# Editing a minibinder against segregation and condensation protein B

The target is segregation and condensation protein B from Methanocaldococcaceae, possibly a single domain of it.

Target sequence: MKIGITKMYEDIANLIGLKDYEIVNPYKEKCNCDFLIISKGYKEGVKKLNPNAEIFEVKSATFKDLIETLEELKKLGIGNKEKINNSIEFLKNKEKRIKKLAKNLNVKVNPKTDFVRKVVEDLNLEISDDGILIIPDYLFDGKERDDAIILKTHNYDLGLVERIEDRYLQMVNNLRGFYEGSYKGKCK

Starting binder: SPKKELEKFLKSKKSDDPVLFLKLISETAKAGEFTEELGVKVASFIEENPKSSHGEEFEEIFKEFQ

Structure prediction before any mutation:
């Protein structure tokens, strides 16, 4: 079985103990692969160029998403089962630690997008229309506010797990700073 | 047009502005101009510029477009 992975998700290979794979760009060309690991939402476009490949779409916006992705790969027999189990346990432990930090927050939040909402819900934070508004930086209109925090888009070369972790910690730390009066985001 | 601005962005040789990138994608999607063909070009651009970490945010925007 020839397995291709997009560069964005190469860290999946490490998490599942997969040693024999190719880095491919299946969005623009036919790849000589039987199984393709790609970004969610592109299956149909990739299938047009790669009609004989089985296509697996990665979910990795949250720890829950990535754990589910690894469980699915394990069920399909892709990668090393023991390594996958260890990686899942590792991710669950990271999620537990960050959820503990969030548990001490006694705040209501108002996520601006479905993306932010997924993170907020995974952290078990209370959602309310009158809560602290959480705005992705690409939607920020530059107007000063005292009832919002900014969730910054990653502009560093972070690994897959590190992107999730940074997203969660950024949320928790900014909310804690906002509650304590020390938040220095762009809304101020 | 948001689509034209996004297409200009994709044709630029390099961008260190992931916030502008996501803004243009979001605006194009909200305008109803985000086609499957454009989505594939965006995905290919991300693959050629892997330091941006845009994939997860884009996946959620793309889902809202559908």
């Amino acid at each position: 079985m020839k397995i291709g992975i997009t560069k964005m998700y190469e860290d999946i290979a490490n998490l599942i103990g997969l040693k024999d794979y190719e880095i491919v760009n299946p969005y623009k060309e036919k790849c000589n692969c039987d199984f393709l690991i790609i970004s969610k939402g592109y299956k149909e476009g990739v299938k047009k160029l790669n009609p004989n490949a089985e296509i697996f779409e990665v979910k990795s916006a949250t720890f829950k998403d990535l754990i589910e992705t690894l469980e699915e790969l394990k069920k399909l027999g892709i990668g090393n089962k023991e390594k996958i189990n260890n990686s899942i346990e590792f991710l669950k432990n990271k999620e537990k630690r960050i959820k503990k930090l969030a548990k001490n927050l006694n705040v209501k939040v108002n996520p601006k997008t479905d993306f932010v909402r997924k993170v907020v819900e995974d952290l078990n934070l209370e959602i309310s229309d009158d809560g602290i508004l959480i705005i992705p930086d690409y939607l920020f209109d530059g107007k000063e506010r005292d009832d919002a925090i900014i969730l910054k888009t990653h502009n560093y070369d972070l690994g897959l797990v590190e992107r999730i972790e940074d997203r969660y910690l950024q949320m928790v730390n900014n909310l804690r700073g906002f509650y304590e009066g020390s938040y220095k985001g762009k809304c101020k | 047009s948001p689509k034209k601005e996004l297409e200009k962005f994709l044709k630029s040789k390099k961008s260190d502005d992931p916030v502008l990138f996501l803004k243009l994608i979001s605006e194009t999607a909200k305008a109803g101009e985000f086609t499957e063909e454009l989505g594939v070009k965006v995905a290919s651009f991300i693959e050629e510029n892997p330091k941006s970490s845009h994939g997860e945010e884009f996946e959620e925007i793309f889902k809202e477009f559908q």

Every structure and outcome here is predicted by computation, and none is measured.

## Alanine in place of Val42, threonine in place of Ser53

Q: Binder Val42 has no stable target contact, and loop residue Ser53 grazes target Met8, His154 and Tyr156. What do alanine and threonine do?

A: The variant ranks about level with the starting design, which remains the baseline until something outranks it. Ala42 makes no lasting contact and Thr53 only brushes Tyr156, so probably little is at stake.

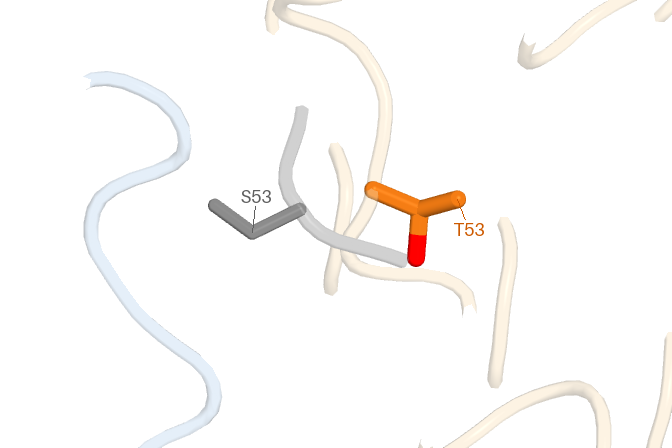
Threonine in place of Ser53, with old side chains gray, new ones orange and target residues blue, though none is near enough to draw here. Here and below, any dashes link polar atoms that lie close in one sampled model; only those that persist from model to model count as bonds in the text.

## Leucine in place of Ala43, threonine in place of Glu48

Q: In binder helix 3, Ala43 rests against target Tyr27 and Tyr42, and Glu48 forms a salt bridge with Lys28. How do leucine and threonine fare?

A: There is no clear predicted change. Leu43 also reaches target Ser39, while Thr48 loses the bridge and grazes Asn25. The effects may cancel.

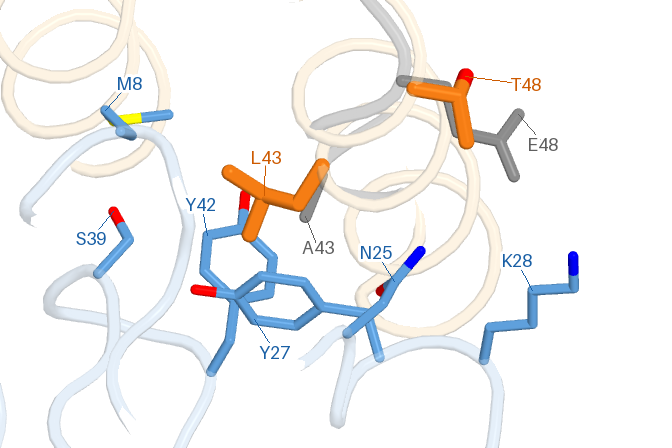
Leucine in place of Ala43 and threonine in place of Glu48, near target Tyr27, Lys28 and Tyr42.

## Phenylalanine in place of Glu59

Q: Glu59, in binder helix 4, touches target Ser39 and hydrogen-bonds to Tyr9 and the Lys40 backbone. What happens with phenylalanine?

A: The ranking hardly moves. The ring lies against target Met8, Ser39 and Tyr42, perhaps making up for the lost bonds.

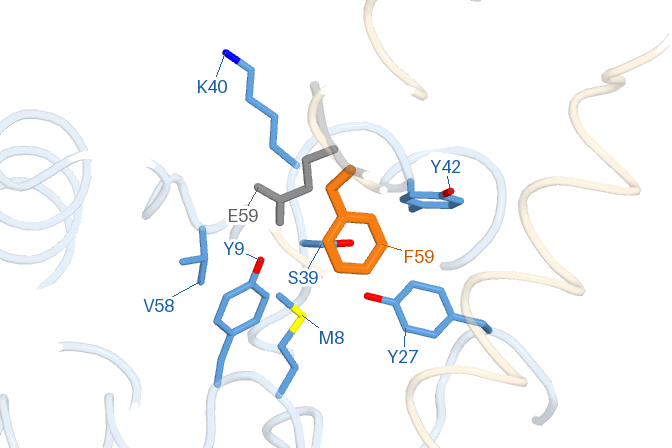
Phenylalanine in place of Glu59, near target Met8, Ser39 and Tyr42.

## Serine in place of Glu47

Q: Binder Glu47, in helix 3, nestles among target Thr6, Lys7, Asn25 and Tyr27, hydrogen-bonding to Thr6 and the Lys7 and Met8 backbone. What does serine do?

A: The predicted loss is large, and the binder cannot be placed reliably. Serine is probably too short to supply those bonds.

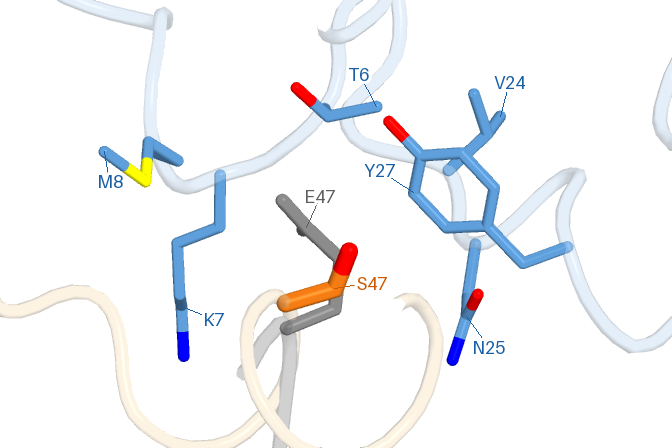
Serine in place of Glu47, overlaid on the earlier pose beside target Thr6, Lys7 and Met8.

## Leucine in place of Glu59

Q: How does leucine compare with binder Glu59, which bonds to target Tyr9 and Lys40?

A: It ranks about the same. Leu59 meets target Ser39 and Tyr42, suggesting again that packing can substitute in this baseline.

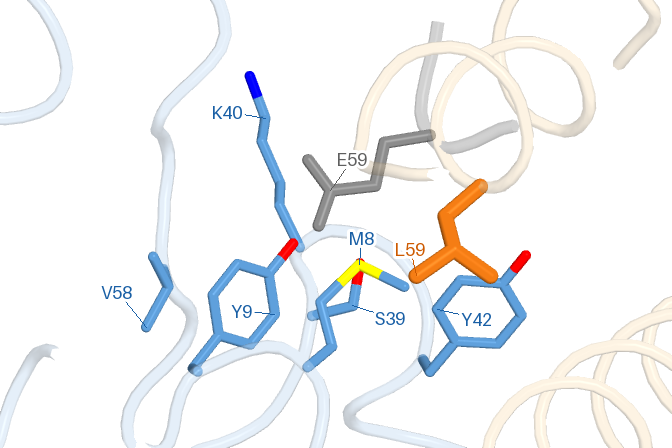
Leucine in place of Glu59, near target Ser39 and Tyr42.

## Aspartate in place of Glu59, lysine in place of Glu64

Q: Binder Glu59 bonds to target Tyr9 and Lys40, while Glu64, further along helix 4, faces the like-charged target Asp114. What follows from aspartate and lysine?

A: Neither gain nor loss is evident. Asp59 hydrogen-bonds to target Tyr9 and Tyr42, and Lys64 bridges to Asp114. Binder Glu56 loses its bond to target Ser60, possibly offsetting any benefit.

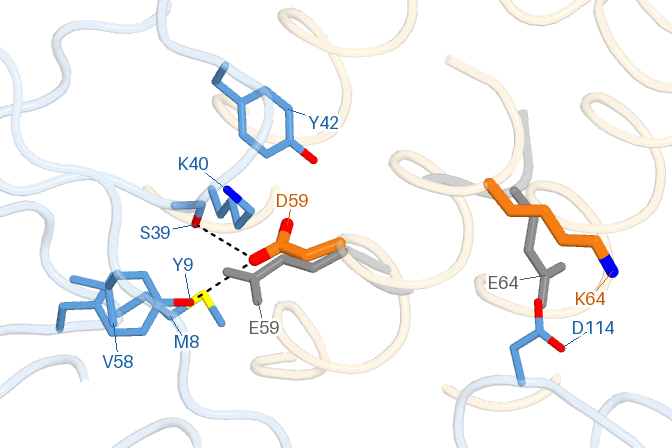
Aspartate in place of Glu59 and lysine in place of Glu64, near target Tyr9, Tyr42 and Asp114.

## Alanine in place of Glu59, leucine in place of Glu64

Q: Suppose these binder glutamates, beside target Tyr9 and Asp114 respectively, become alanine and leucine?

A: The variant ranks worse. Ala59 only skims target Lys40 and Tyr42, and Leu64 finds no lasting partner. Alanine offers neither side-chain bonds nor bulk, a plausible cause, though the edits are not separated.

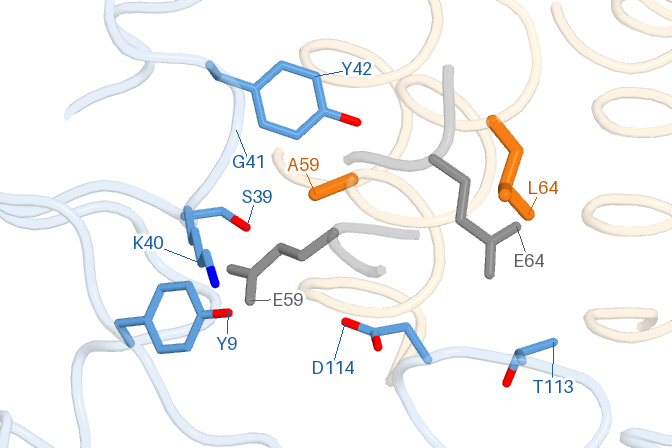
Alanine in place of Glu59 and leucine in place of Glu64, near target Lys40, Tyr42 and Asp114.

## Threonine in place of Ser26, methionine in place of Glu47

Q: Ser26, in binder helix 2, touches target Tyr138, and Glu47 bonds to target Thr6, Lys7 and Met8. How do threonine and methionine perform?

A: They rank far worse, with no trustworthy pose. Methionine has length but no carboxylate, so the likely cause matches the serine variant's, although Thr26 may contribute.

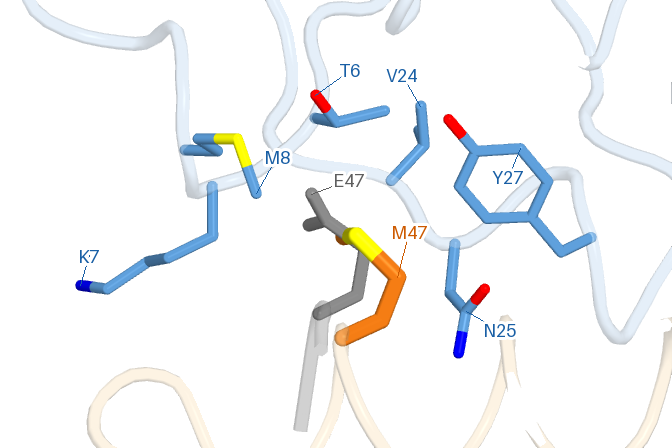
Methionine in place of Glu47, near target Thr6, Lys7 and Met8.

## Threonine in place of Ser52, phenylalanine in place of Glu59

Q: Binder loop residue Ser52 has no regular target partner, while Glu59 bonds to target Tyr9 and Lys40. What do threonine and phenylalanine bring?

A: The result is roughly a tie. Phe59 again meets target Met8, Ser39 and Tyr42, and Thr52 appears to be a bystander.

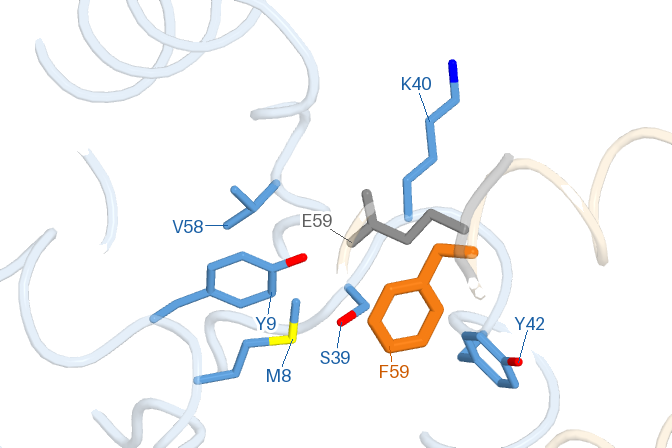
Phenylalanine in place of Glu59, beside target Met8, Ser39 and Tyr42.

## Leucine in place of Val40

Q: Binder Val40, in helix 3, lightly contacts target Tyr27, Tyr42 and Gly45. What does leucine do?

A: This is a predicted gain, and the variant becomes the baseline. Leu40 settles against target Tyr27 and Gly45, its extra length apparently closing a gap. Binder Glu60 also gains a salt bridge to target Lys40.

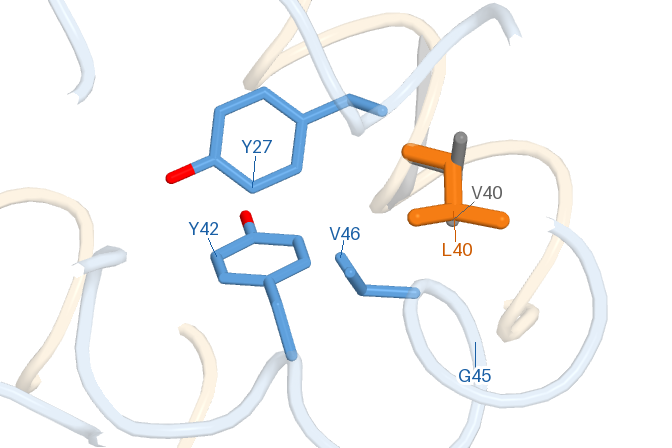
Leucine in place of Val40, near target Tyr27 and Gly45.

## Leucine in place of Ser53, asparagine in place of Lys63

Q: Binder Ser53 now touches target Tyr156. Lys63, in helix 4, lies against target Lys40 and near Lys118. How do leucine and asparagine fare?

A: The variant ranks better, and both edits join the baseline. Leu53 holds no contact, while Asn63 still meets target Lys40. Relief of charge repulsion is plausible, but neither edit is tested alone.

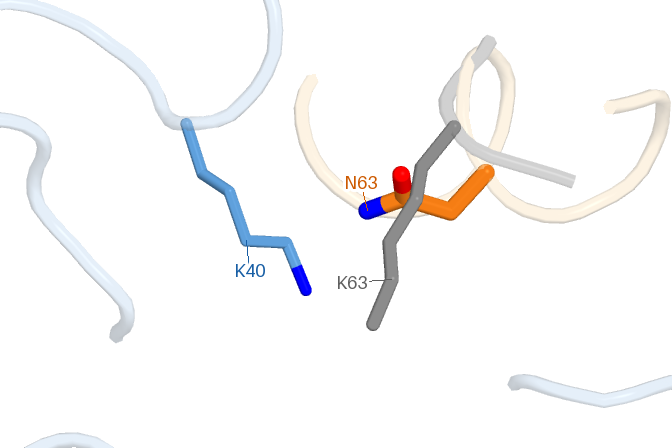
Asparagine in place of Lys63, beside target Lys40.

## Histidine in place of Ser44, leucine in place of Glu59

Q: Binder Ser44, in helix 3, hydrogen-bonds to target Asn25, and Glu59 now bonds to target Tyr9 and Ser60. What happens with histidine and leucine?

A: A large predicted loss follows, and the pose becomes uncertain. Leu59 was tolerated earlier, so histidine crowding Asn25 is a suspect. However, Glu59 has shifted partners and may now matter more.

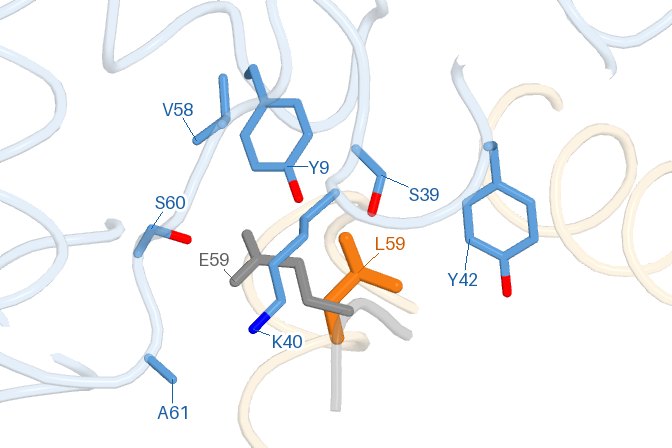
Leucine in place of Glu59, overlaid on the earlier pose near target Tyr9 and Ser60.

## Lysine in place of Gly39, tyrosine in place of Phe58

Q: Binder Gly39, in helix 3, grazes target Tyr42, while Phe58, in helix 4, contacts target Met8, Ser39 and Tyr42. What do lysine and tyrosine change?

A: The pair ranks better and is carried into the baseline. Lys39 hydrogen-bonds to the target's Gly41 backbone and, through its own backbone, to Tyr42. Tyr58 keeps the ring contacts with Met8 and Tyr42 and bonds to Ser39. The binder loop also gains contacts with target Tyr156 and Asp157. Either edit could be responsible.

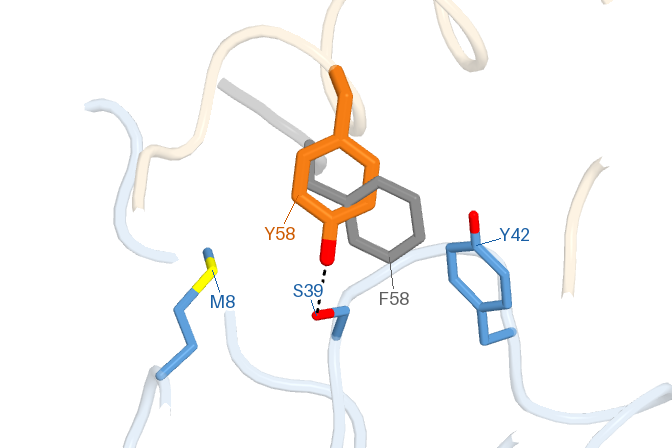
Tyrosine in place of Phe58, near target Met8, Ser39 and Tyr42.

## Phenylalanine in place of Leu40

Q: Binder Leu40 now sits against target Tyr27, Tyr42 and Gly45. How does phenylalanine compare?

A: The two rank about equally, so leucine stays. Phe40 adds target Val46, but leucine seemingly fills the space well enough.

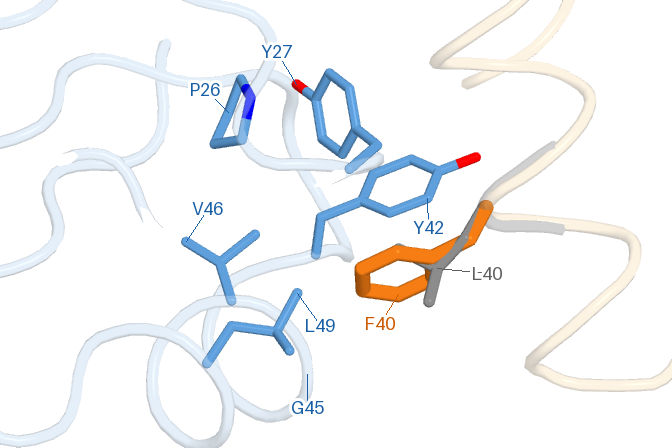
Phenylalanine in place of Leu40, near target Tyr27, Tyr42 and Val46.

## Aspartate in place of Glu56

Q: Binder Glu56, in helix 4, touches target Met8, hydrogen-bonds to Ser60 and forms salt bridges with Arg163 and Arg167. What does aspartate do?

A: It ranks worse. Asp56 bonds to target Tyr9 and Ser60 and retains Arg167, but loses Arg163 and Met8. The shorter acid probably cannot span both arginines.

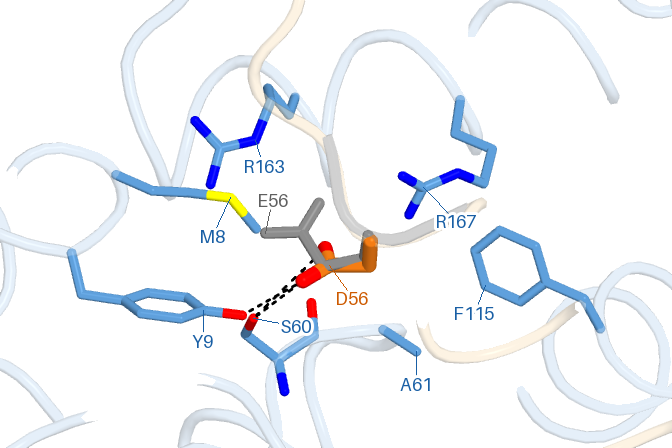
Aspartate in place of Glu56, near target Ser60, Arg163 and Arg167.

## Tyrosine in place of Glu56

Q: What if tyrosine replaces binder Glu56, the partner of target Ser60, Arg163 and Arg167?

A: The ranking is far worse. Tyr56 merely leans on Arg167, without the salt bridges or the Ser60 bond. This site appears to need charge as well as reach.

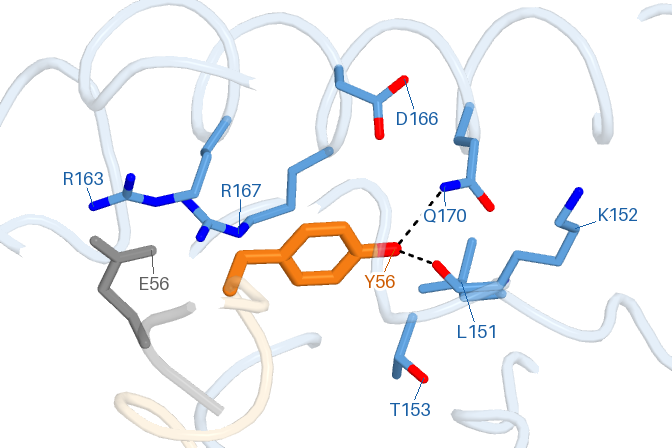
Tyrosine in place of Glu56, near target Arg163 and Arg167.

## Aspartate in place of Glu59

Q: Binder Glu59 now touches and hydrogen-bonds to target Tyr9 and Ser39. How does aspartate fare?

A: The outcome is a predicted loss. Asp59 keeps only the Tyr9 bond, and binder Lys39 and Leu40 lose contacts with target Tyr42. Aspartate was tolerated earlier alongside Lys64, so the cost of shortening seems to depend on context.

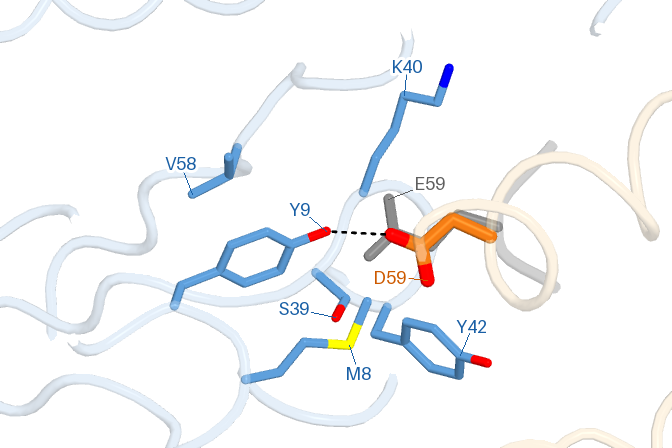
Aspartate in place of Glu59, near target Tyr9 and Ser39.

## Phenylalanine in place of Ala43, serine in place of Glu48

Q: Binder Ala43 rests against target Tyr27 and Tyr42, and Glu48 pairs with Lys28. What follows from phenylalanine and serine?

A: The variant ranks far worse. Phe43 adds target Met8 and Ser39, Ser48 loses the salt bridge, and binder Pro18 and Leu22 leave target Thr153. Since Leu43 with Thr48 was tolerated, the ring may be too bulky, though its effect is not isolated.

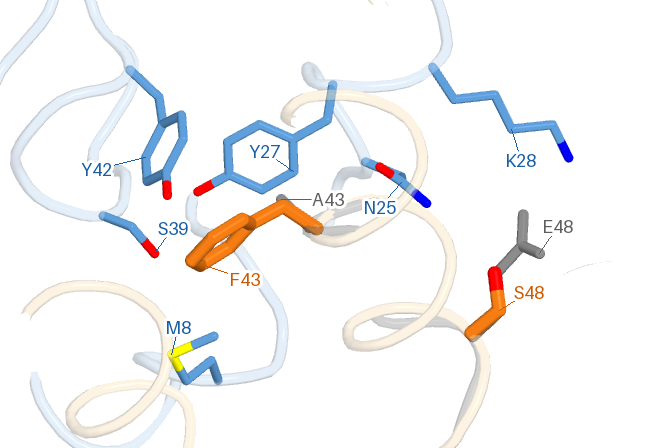
Phenylalanine in place of Ala43 and serine in place of Glu48, near target Tyr27, Lys28 and Tyr42.

## The overall best design

The best design carries Lys39, Leu40, Leu53, Tyr58 and Asn63. It ranks far better than the start, with a confidently predicted interface.

Final binder: SPKKELEKFLKSKKSDDPVLFLKLISETAKAGEFTEELKLKVASFIEENPKSLHGEEYEEIFNEFQ

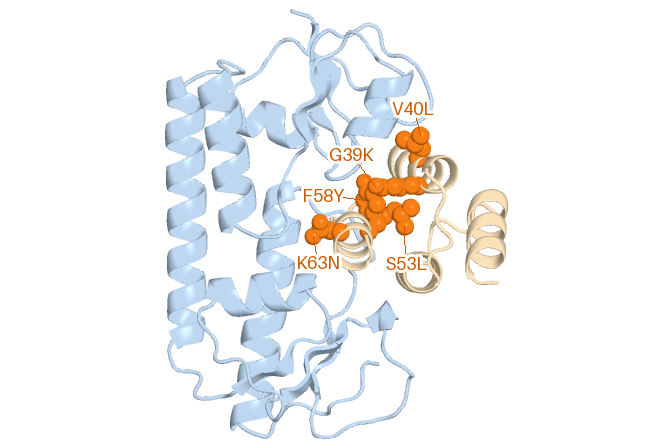
The final complex, target pale blue and binder pale orange, with changed side chains as orange spheres.

## What this target wants

The predictions most clearly favor glutamate at binder position 47, bonding to the target's Lys7 and Met8 backbone, and at 56, spanning Arg163 and Arg167. Around target Tyr27 and Tyr42 they favor leucine or phenylalanine at binder position 40 and, as a pair, Lys39 and Tyr58. Asn63, introduced with Leu53, avoids a positive charge beside target lysines. Binder Val19, Leu22 and Ile61 cover target Tyr138 but remain untested.

Binder position 59 tolerates several side chains early on, but glutamate is favored over aspartate in the final setting. The predictions argue against shortening or neutralizing Glu47 or Glu56 and, less certainly because the edits are paired, against alanine at 59 or rings at 43 and 44.